Biochemist: The target is anaerobic nitric oxide reductase flavorubredoxin from an Anaerolineales bacterium, possibly a single domain of it.

Target sequence: MYGNTERMMEVVAQGIMDEGVPVNIYNVSRVTISKILPSLWLNRGVMIGAPTYEGGLFPDMAHVMKMALRKHIFNKYTAGFGSHAWLGGGQREYNGRIEALKWTPFGNFEFKGAPDSEEMSKGRQFGAEFARFIKNV

Starting minibinder: SPFRLTDPEAVTRFARRVFERVRAENPDFLAGVDAVEFFDGGDDGDVELSDEDAERMRDAMRDLLDESVEEFFGDDDPEENVLFLYVLLRDPRR

The two are predicted to dock like this:
């Protein structure tokens, strides 16, 4: 189960790379924000994958977005995905935060905590579609 | 590696150079805060920019990219990369 969720993250990232778009990947709970913010400043697109936590966006991810706002990192292109109640949970807070940041949303993807091969294929397609969106902006 | 990245240390050096350019042109810009502290989300680095200072940072960033992209990033185009931020639950309680 734990490995399946990590695998979904890798599958979404692979979808992006399938389209020839390089990715910079950070686990926000394990990397200092001083490494994240400069990349967020420079990269045009940002893909955000996080679980819902207490009806909202996971705290470490919310902190990154809070700091992006304080540093005025505006006008990015973004997509969000998550497993546990993303739609109607973490996504609600994500939407509010991206509005404040003036980021342009592409879409959202929710998957089950134990995704099967069909959900893996949908995750990969979601990543690829986001990459194509980024290439056309 | 399937996770080909813009060199994170090049990105950090670039961000510091932008900060230092704004400071050189605006001596009062965030006085007492260095570039490392500015990007650190910790106790001393939680600095909110004014709209004017944020514009100065954005302008300096654009100018420095135009002047120096090859110095920092070689043939890479850092703007074309996607930043992929994620969190994995450590211990799912279900």
């Amino acid at each position: 189960m734990y490995g399946n969720t990590e695998r979904m993250m890798e599958v979404v990232a692979q979808g992006i790379m399938d389209e020839g778009v390089p990715v910079n990947i950070y686990n926000v709970s394990r990397v200092t924000i001083s490494k994240i913010l400069p990349s967020l400043w420079l990269n045009r697109g940002v893909m955000i994958g996080a679980p819902t936590y207490e009806g909202g966006l996971f705290p470490d991810m919310a902190h990154v977005m809070k700091m992006a706002l304080r540093k005025h990192i505006f006008n990015k292109y973004t997509a969000g995905f998550g497993s546990h109640a993303w739609l109607g949970g973490g996504q609600r807070e994500y939407n509010g935060r991206i509005e404040a940041l003036k980021w342009t949303p592409f879409g959202n993807f929710e998957f089950k905590g134990a995704p099967d091969s069909e959900e893996m294929s949908k995750g990969r397609q979601f990543g690829a579609e986001f990459a194509r969106f980024i290439k056309n902006v | 590696s399937p996770f080909r990245l813009t060199d994170p240390e090049a990105v950090t050096r670039f961000a510091r150079r932008v900060f230092e350019r704004v400071r050189a042109e605006n001596p009062d810009f965030l006085a007492g805060v260095d570039a490392v502290e500015f990007f650190d989300g910790g106790d001393d680095g939680d600095v909110e920019l004014s709209d004017e200072d944020a514009e100065r940072m954005r302008d300096a960033m654009r100018d420095l990219l135009d002047e120096s992209v090859e110095e920092f990033f070689g043939d890479d185009d850092p703007e074309e990369n996607v930043l992929f931020l994620y969190v994995l639950l450590r211990d799912p309680r279900r």

Structural biologist: All structures and binding effects here are computed estimates, still needing experimental confirmation.

Biochemist: If the binder carries lysine in place of Glu80, does binding get stronger?

Structural biologist: No, predicted binding stays about the same, so we keep the starting sequence. This loop residue only grazes target Val21, and lysine adds just a brush with Ile134, which may explain why reversing the charge matters little.

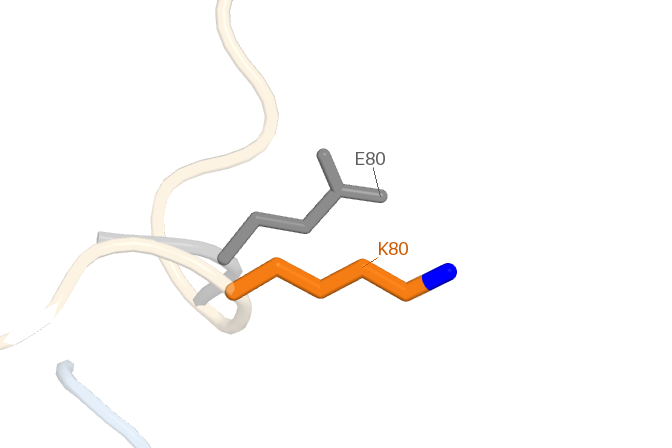
Lysine in place of Glu80, with the old side chain gray and the new orange; target residues, blue in these close-ups, are too distant to appear here. The close-ups each come from a single predicted structure, whose polar contacts are dashed; the text counts only contacts that most of the models share.

Biochemist: Consider valine in place of Thr6. Does it raise, lower or preserve binding?

Structural biologist: It raises predicted binding, and this becomes the working design. Both residues hydrogen-bond to target Asn24 through the loop's backbone, but valine also packs against it. Trading a hydroxyl for a methyl plausibly improves that fit.

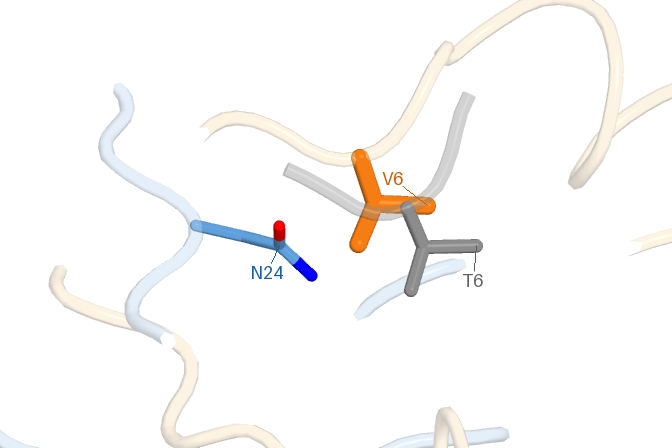
Valine in place of Thr6, beside target Asn24.

Biochemist: Verdict on tryptophan in place of Phe84?

Structural biologist: Predicted to be detrimental, so phenylalanine stays. This binder strand pairs with the target's backbone, and the ring sits among target Met9, Val12, Ala13, Ile25, Met47 and Phe81. Tryptophan keeps those neighbors but loses Ile16, perhaps because its larger ring seats differently.

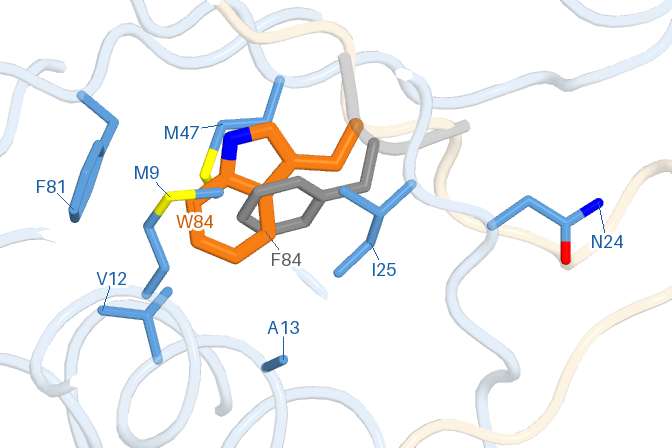
Tryptophan in place of Phe84, among target Met9, Ala13, Ile25, Met47 and Phe81.

Biochemist: With lysine in place of Arg4 and isoleucine in place of Arg90, does the variant bind more tightly than the working design?

Structural biologist: No, less tightly in the prediction, and both are dropped. Loop residue 4 gives up packing on target Pro22 and merely skims Ile25. Residue 90 hardly meets the target either way. This step cannot separate their effects.

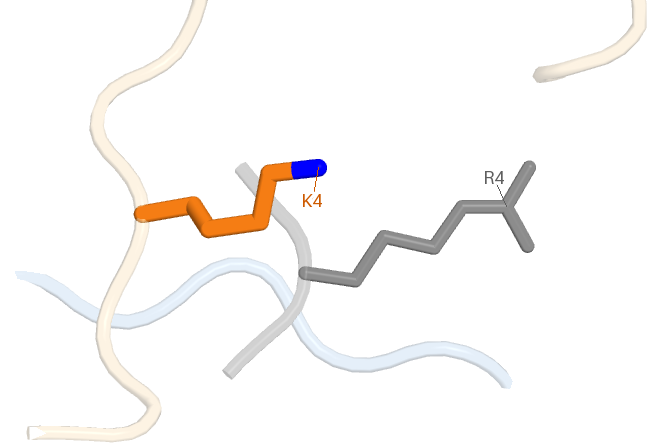
Lysine in place of Arg4, with the old binder overlaid on the new pose and no target residue near enough to draw.

Biochemist: Would leucine in place of Phe38 outcompete the working design?

Structural biologist: Plausibly yes, by prediction, and we carry it forward. This helix residue stops packing on target Lys71 but keeps its backbone hydrogen bond there, while the backbones of binder Asp40 and Val47 also bond to Lys71. The smaller side chain may let that lysine settle in.

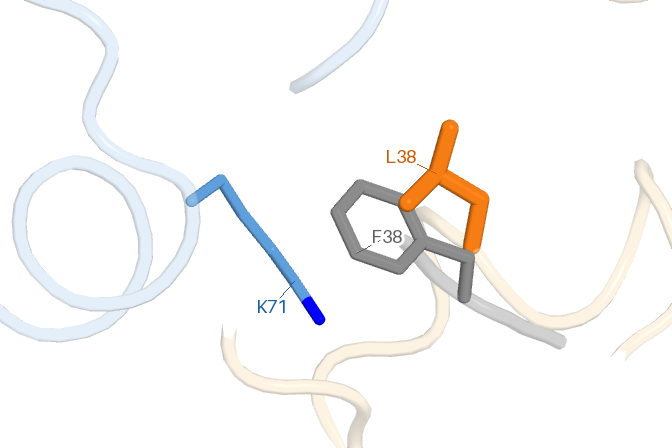
Leucine in place of Phe38, beside target Lys71.

Biochemist: If the binder carries arginine in place of Met61 and tryptophan in place of Phe84, does binding strengthen?

Structural biologist: Yes, it is predicted to, and both join the working design. From its helix, arginine retains methionine's packing on target Trp41 and Leu42 and adds a hydrogen bond to Trp41's backbone, despite the like charge of target Lys76 nearby. Tryptophan trades target Ile16 for Val23. It fared worse alone, but in an earlier background, so the credit belongs to the pair.

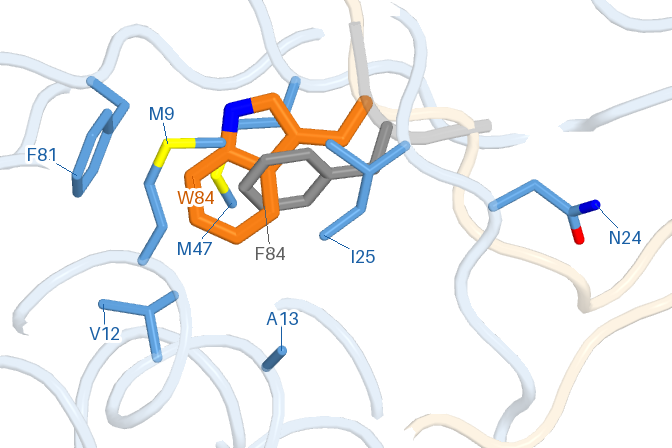
Tryptophan in place of Phe84, surrounded by target Met9, Val12, Ile25, Met47 and Phe81.

Biochemist: Consider lysine in place of Arg4 by itself. What happens to binding?

Structural biologist: Predicted binding is preserved, and arginine stays. Either long, positive residue packs on target Pro22 and hydrogen-bonds to the backbones of Gly20 and Val23, so they seem interchangeable here.

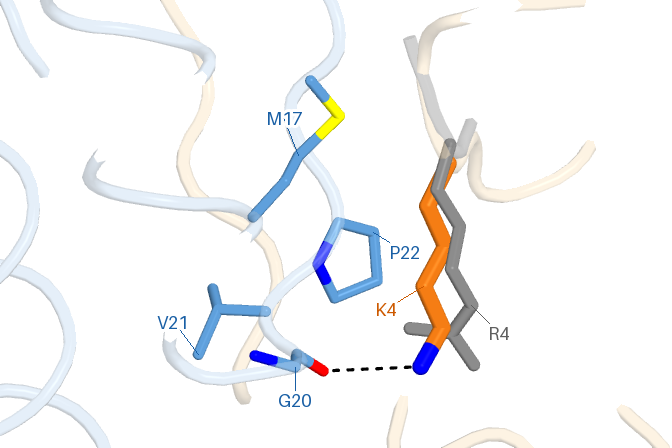
Lysine in place of Arg4, near target Gly20, Val21 and Pro22.

Biochemist: Verdict on aspartate in place of Asn81?

Structural biologist: Strongly detrimental in the prediction, so it is rejected. Just before the binder's strand, asparagine hydrogen-bonds to target Asn24, Asn43 and the Val23 backbone. Aspartate keeps only the packing on Pro22. It has a similar shape but a negative charge and no side-chain hydrogen to donate, which likely undoes that network.

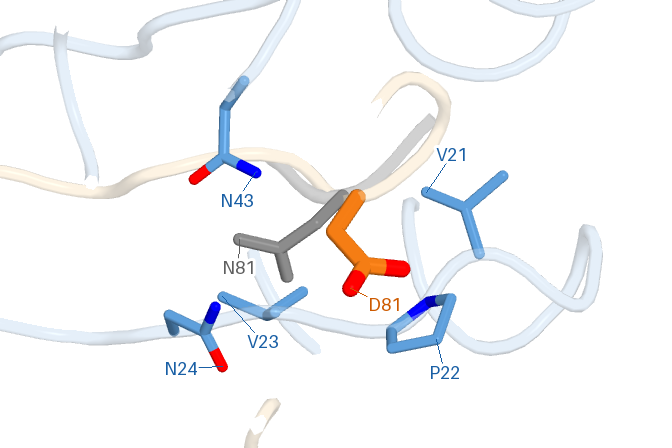
Aspartate in place of Asn81, near target Pro22, Val23, Asn24 and Asn43.

Biochemist: Does arginine in place of Asp51, with asparagine in place of Leu85, give tighter binding?

Structural biologist: No, predicted binding is far weaker, and neither is kept. Helix residue 51 loses its hydrogen bond to target His72. On the strand, asparagine maintains backbone pairing but loses leucine's packing on target Tyr26, Ile36 and Val46. A polar amide in such greasy surroundings is probably costly, though either mutation could contribute.

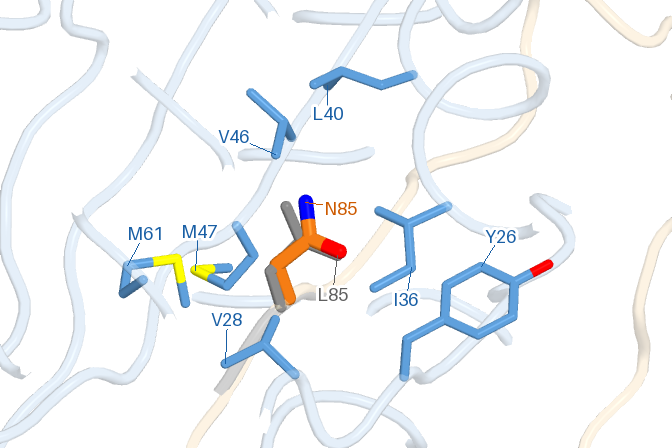
Asparagine in place of Leu85, among target Tyr26, Val28, Ile36 and Val46.

Biochemist: Would phenylalanines in place of Leu65 and Leu88 outcompete the working design?

Structural biologist: Plausibly they would lose, by prediction, so the leucines remain. Helix residue 65 slips from faint contact with target Leu42 to nothing consistent. Loop residue 88 keeps target Thr5 but exchanges Glu6 and Trp86 for Met9 and Phe81. The contacts don't show which change hurts.

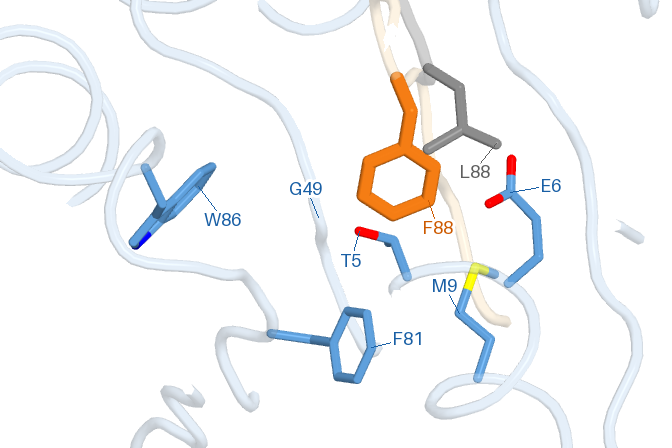
Phenylalanine in place of Leu88, near target Thr5, Glu6, Met9, Phe81 and Trp86.

Biochemist: If the binder has isoleucine in place of Val82 and phenylalanine in place of Trp84, is binding stronger?

Structural biologist: No, it is computed to be about the same, and we adopt neither. On the strand, isoleucine loses target Val23 but reaches Val21, Ala131 and Ile134, while phenylalanine recovers Ile16. Binder Phe3, however, loses target Ala13 and Ile25, so gains and losses may cancel.

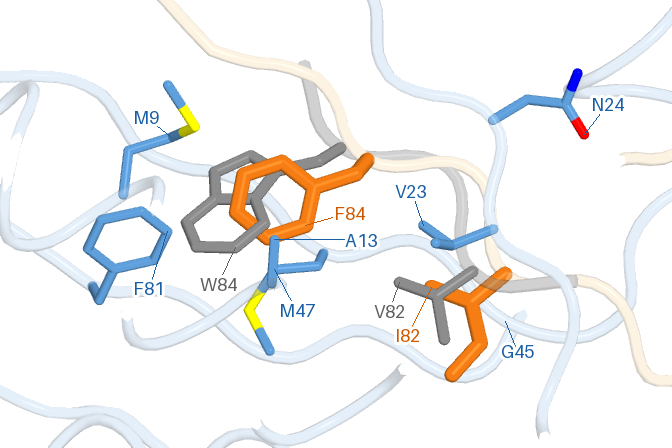
Phenylalanine in place of Trp84 and isoleucine in place of Val82, near target Met9, Val23, Met47 and Phe81.

Biochemist: Consider tyrosine in place of Phe39. Which way does binding move?

Structural biologist: Down, in the prediction, so we retain phenylalanine. Both rings pack from their helix onto target Leu37, Pro38 and Trp41. Tyrosine adds contact with Lys71 and a hydrogen bond to Trp41, so its contacts don't explain the loss. Shedding water from the hydroxyl may cost more than that bond repays.

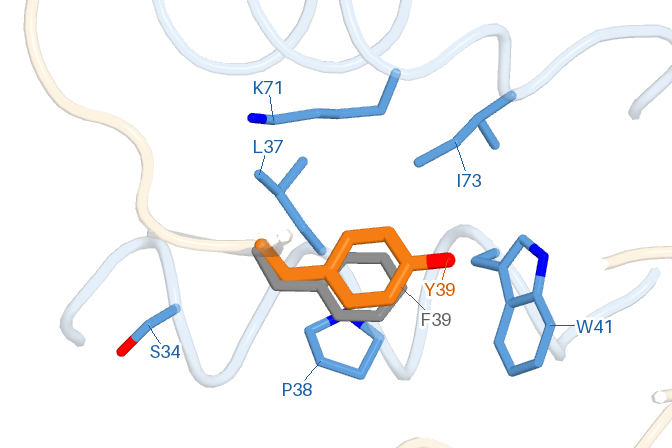
Tyrosine in place of Phe39, near target Leu37, Pro38, Trp41 and Lys71.

Biochemist: Verdict on valine in place of Phe39?

Structural biologist: Predicted to be highly detrimental, and discarded. No reliable bound arrangement emerges, so its contacts are uncertain. Valine is probably too short to cover the target patch that phenylalanine occupies. Taken with tyrosine, that suggests a preference for a large, wholly nonpolar side chain.

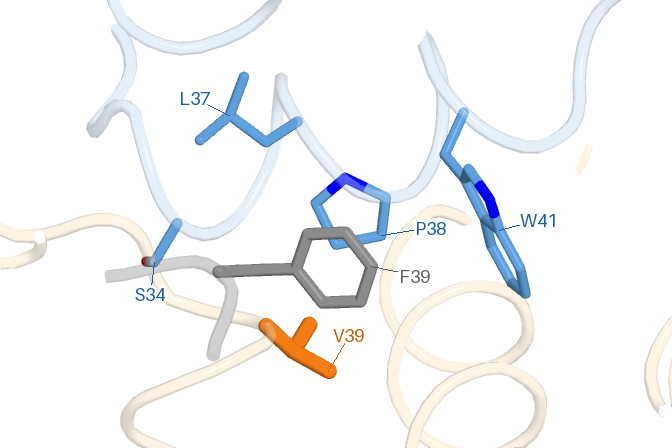
Valine in place of Phe39, with target Leu37, Pro38 and Trp41.

Biochemist: Does isoleucine in place of Ala15 bind more tightly than the working design?

Structural biologist: No, much less tightly by prediction, so alanine remains. Alanine rests on target Trp41, and isoleucine also touches Pro38, yet binder Asn81 loses its bond to the target's Val23 backbone. The added bulk may wedge this helix out of position.

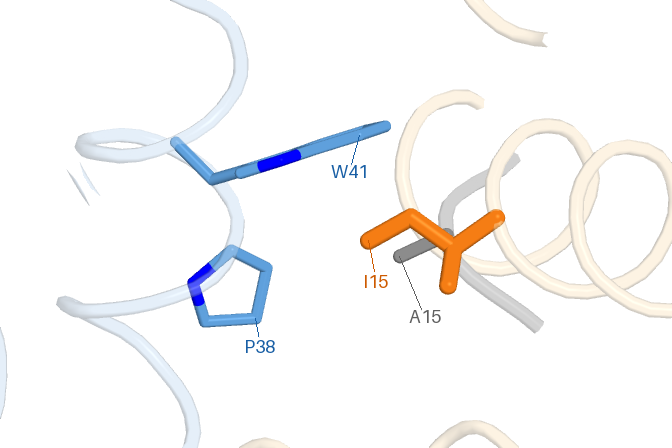
Isoleucine in place of Ala15, beside target Pro38 and Trp41.

Biochemist: Would isoleucine in place of Leu85 outcompete the working design?

Structural biologist: Plausibly not; the predictions look evenly matched, and leucine stays. Isoleucine loses target Tyr26 and Ile36, gains Ile48, and holds Val28, Val46, Met61 and the backbone pairing. Greasiness seems to matter more here than exact shape.

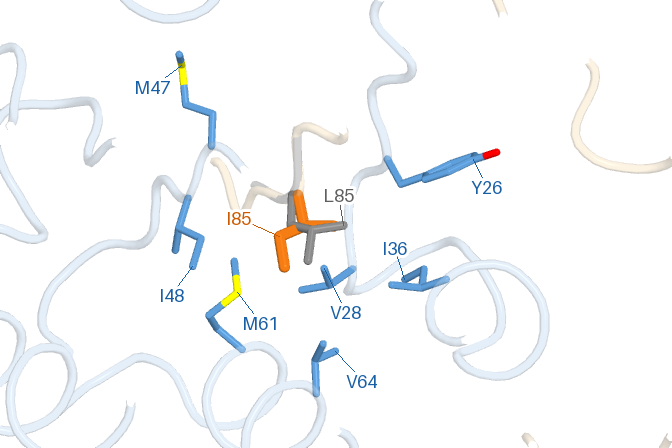
Isoleucine in place of Leu85, among target Tyr26, Val28, Ile36, Ile48 and Met61.

Biochemist: If the binder carries valine in place of Phe3, does binding strengthen?

Structural biologist: No, predicted binding is about level, and the working design stands. Phenylalanine lies across target Glu10, Ala13, Met17 and Ile25, whereas valine just brushes Met17 and Val23, so this loop packing appears dispensable. The salt bridge from binder Glu80 to target Arg44 also goes without evident cost.

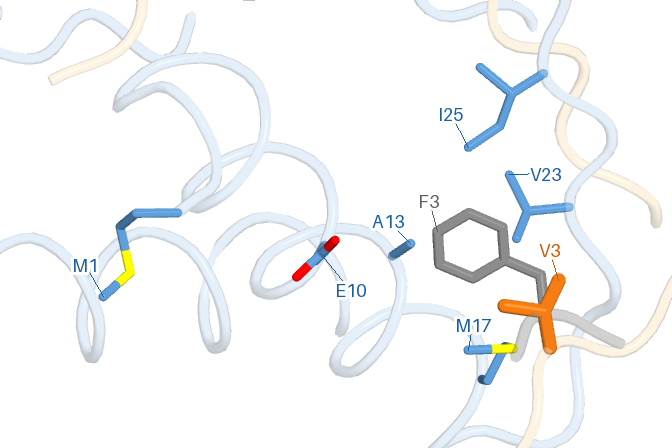
Valine in place of Phe3, near target Glu10, Ala13, Met17 and Ile25.

Biochemist: Consider lysines in place of both Arg4 and Val6. How does binding respond?

Structural biologist: It is predicted to fall, so both are dropped. Residue 6 loses target Pro22 and Asn24, residue 4 only grazes Val23, and binder Asn81 loses its bonds to target Val23 and Asn24. Since Lys4 alone is neutral in this background, Lys6 probably unseats the loop, alone or in combination.

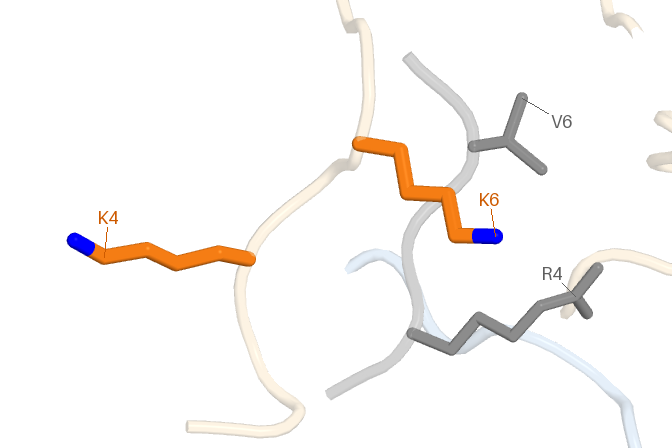
Lysines in place of Arg4 and Val6, with the old binder overlaid on the new pose and no target residue close enough to show.

Biochemist: Verdict on leucine in place of Val82?

Structural biologist: Computed to be detrimental, so valine stays. Both pack on target Ile16, Val23 and Phe130 with the same backbone pairing, leaving no clear explanation in their contacts. Valine and isoleucine branch next to the backbone, which generally suits a strand better.

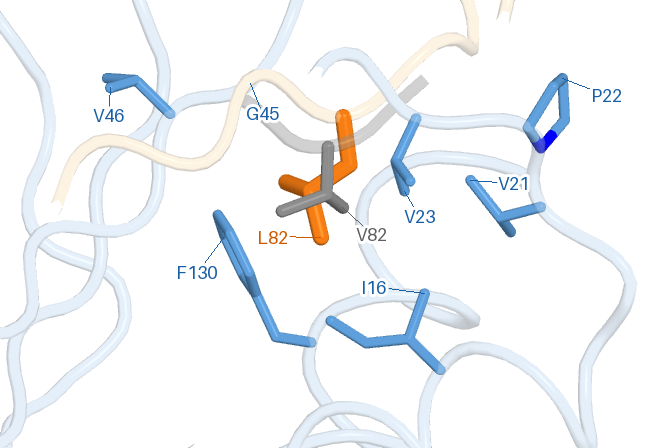
Leucine in place of Val82, near target Ile16, Val23 and Phe130.

Biochemist: Does threonine in place of Glu48, with tyrosine in place of Arg90, bind more tightly?

Structural biologist: No, far less tightly in the prediction, and neither is adopted. Loop residue 48 still touches target Arg70 but forfeits its salt bridge, while residue 90, previously without lasting contact, packs on target Tyr2. The missing charge pair is a plausible cause, but it isn't isolated.

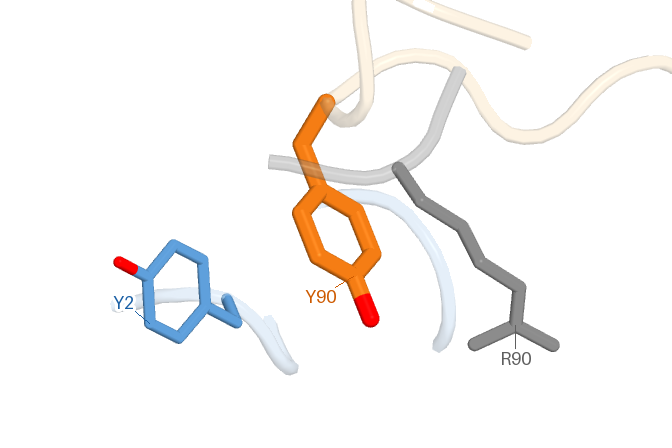
Tyrosine in place of Arg90, beside target Tyr2, with the old binder overlaid on the new pose.

Biochemist: Which design comes out best overall?

Structural biologist: The one carrying Val6, Leu38, Arg61 and Trp84. It is predicted to bind far better than the start, with a confidently modelled interface.

Its sequence: SPFRLVDPEAVTRFARRVFERVRAENPDFLAGVDAVELFDGGDDGDVELSDEDAERMRDARRDLLDESVEEFFGDDDPEENVLWLYVLLRDPRR

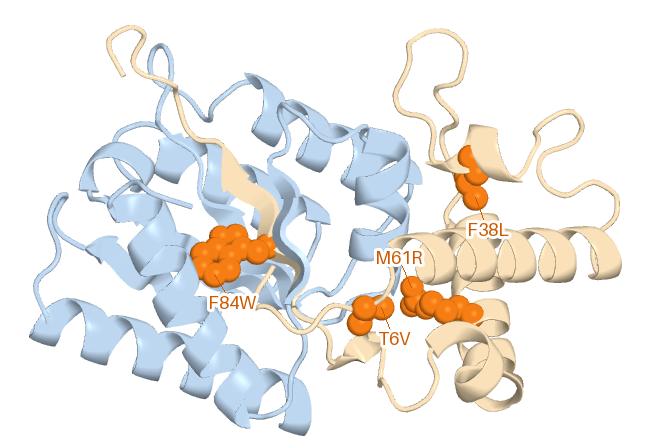
The final complex, with the target pale blue, the binder pale orange and side chains differing from the start as orange spheres.

Biochemist: So what does this target want from a binder?

Structural biologist: The predictions favor a strand, binder residues 82 to 87, paired with the target backbone along Pro22 to Val28 and Gly45 to Gly49. They favor valine or perhaps isoleucine at 82, an aromatic ring at 84, and leucine or isoleucine at 85, with Asn81 hydrogen-bonding just ahead and valine at 6 nearby.

Around target Trp41, they favor phenylalanine at binder position 39, a small residue at 15, and arginine at 61, at least alongside Trp84. Near target Arg70, Lys71 and His72, they favor leucine at 38 and, less certainly, acidic residues at 48 and 51. Binder positions 3 and 80 look tolerant.

They disfavor aspartate at 81, leucine at 82, added bulk at 15, tyrosine or valine at 39, and probably lysine at 6 or a polar residue at 85.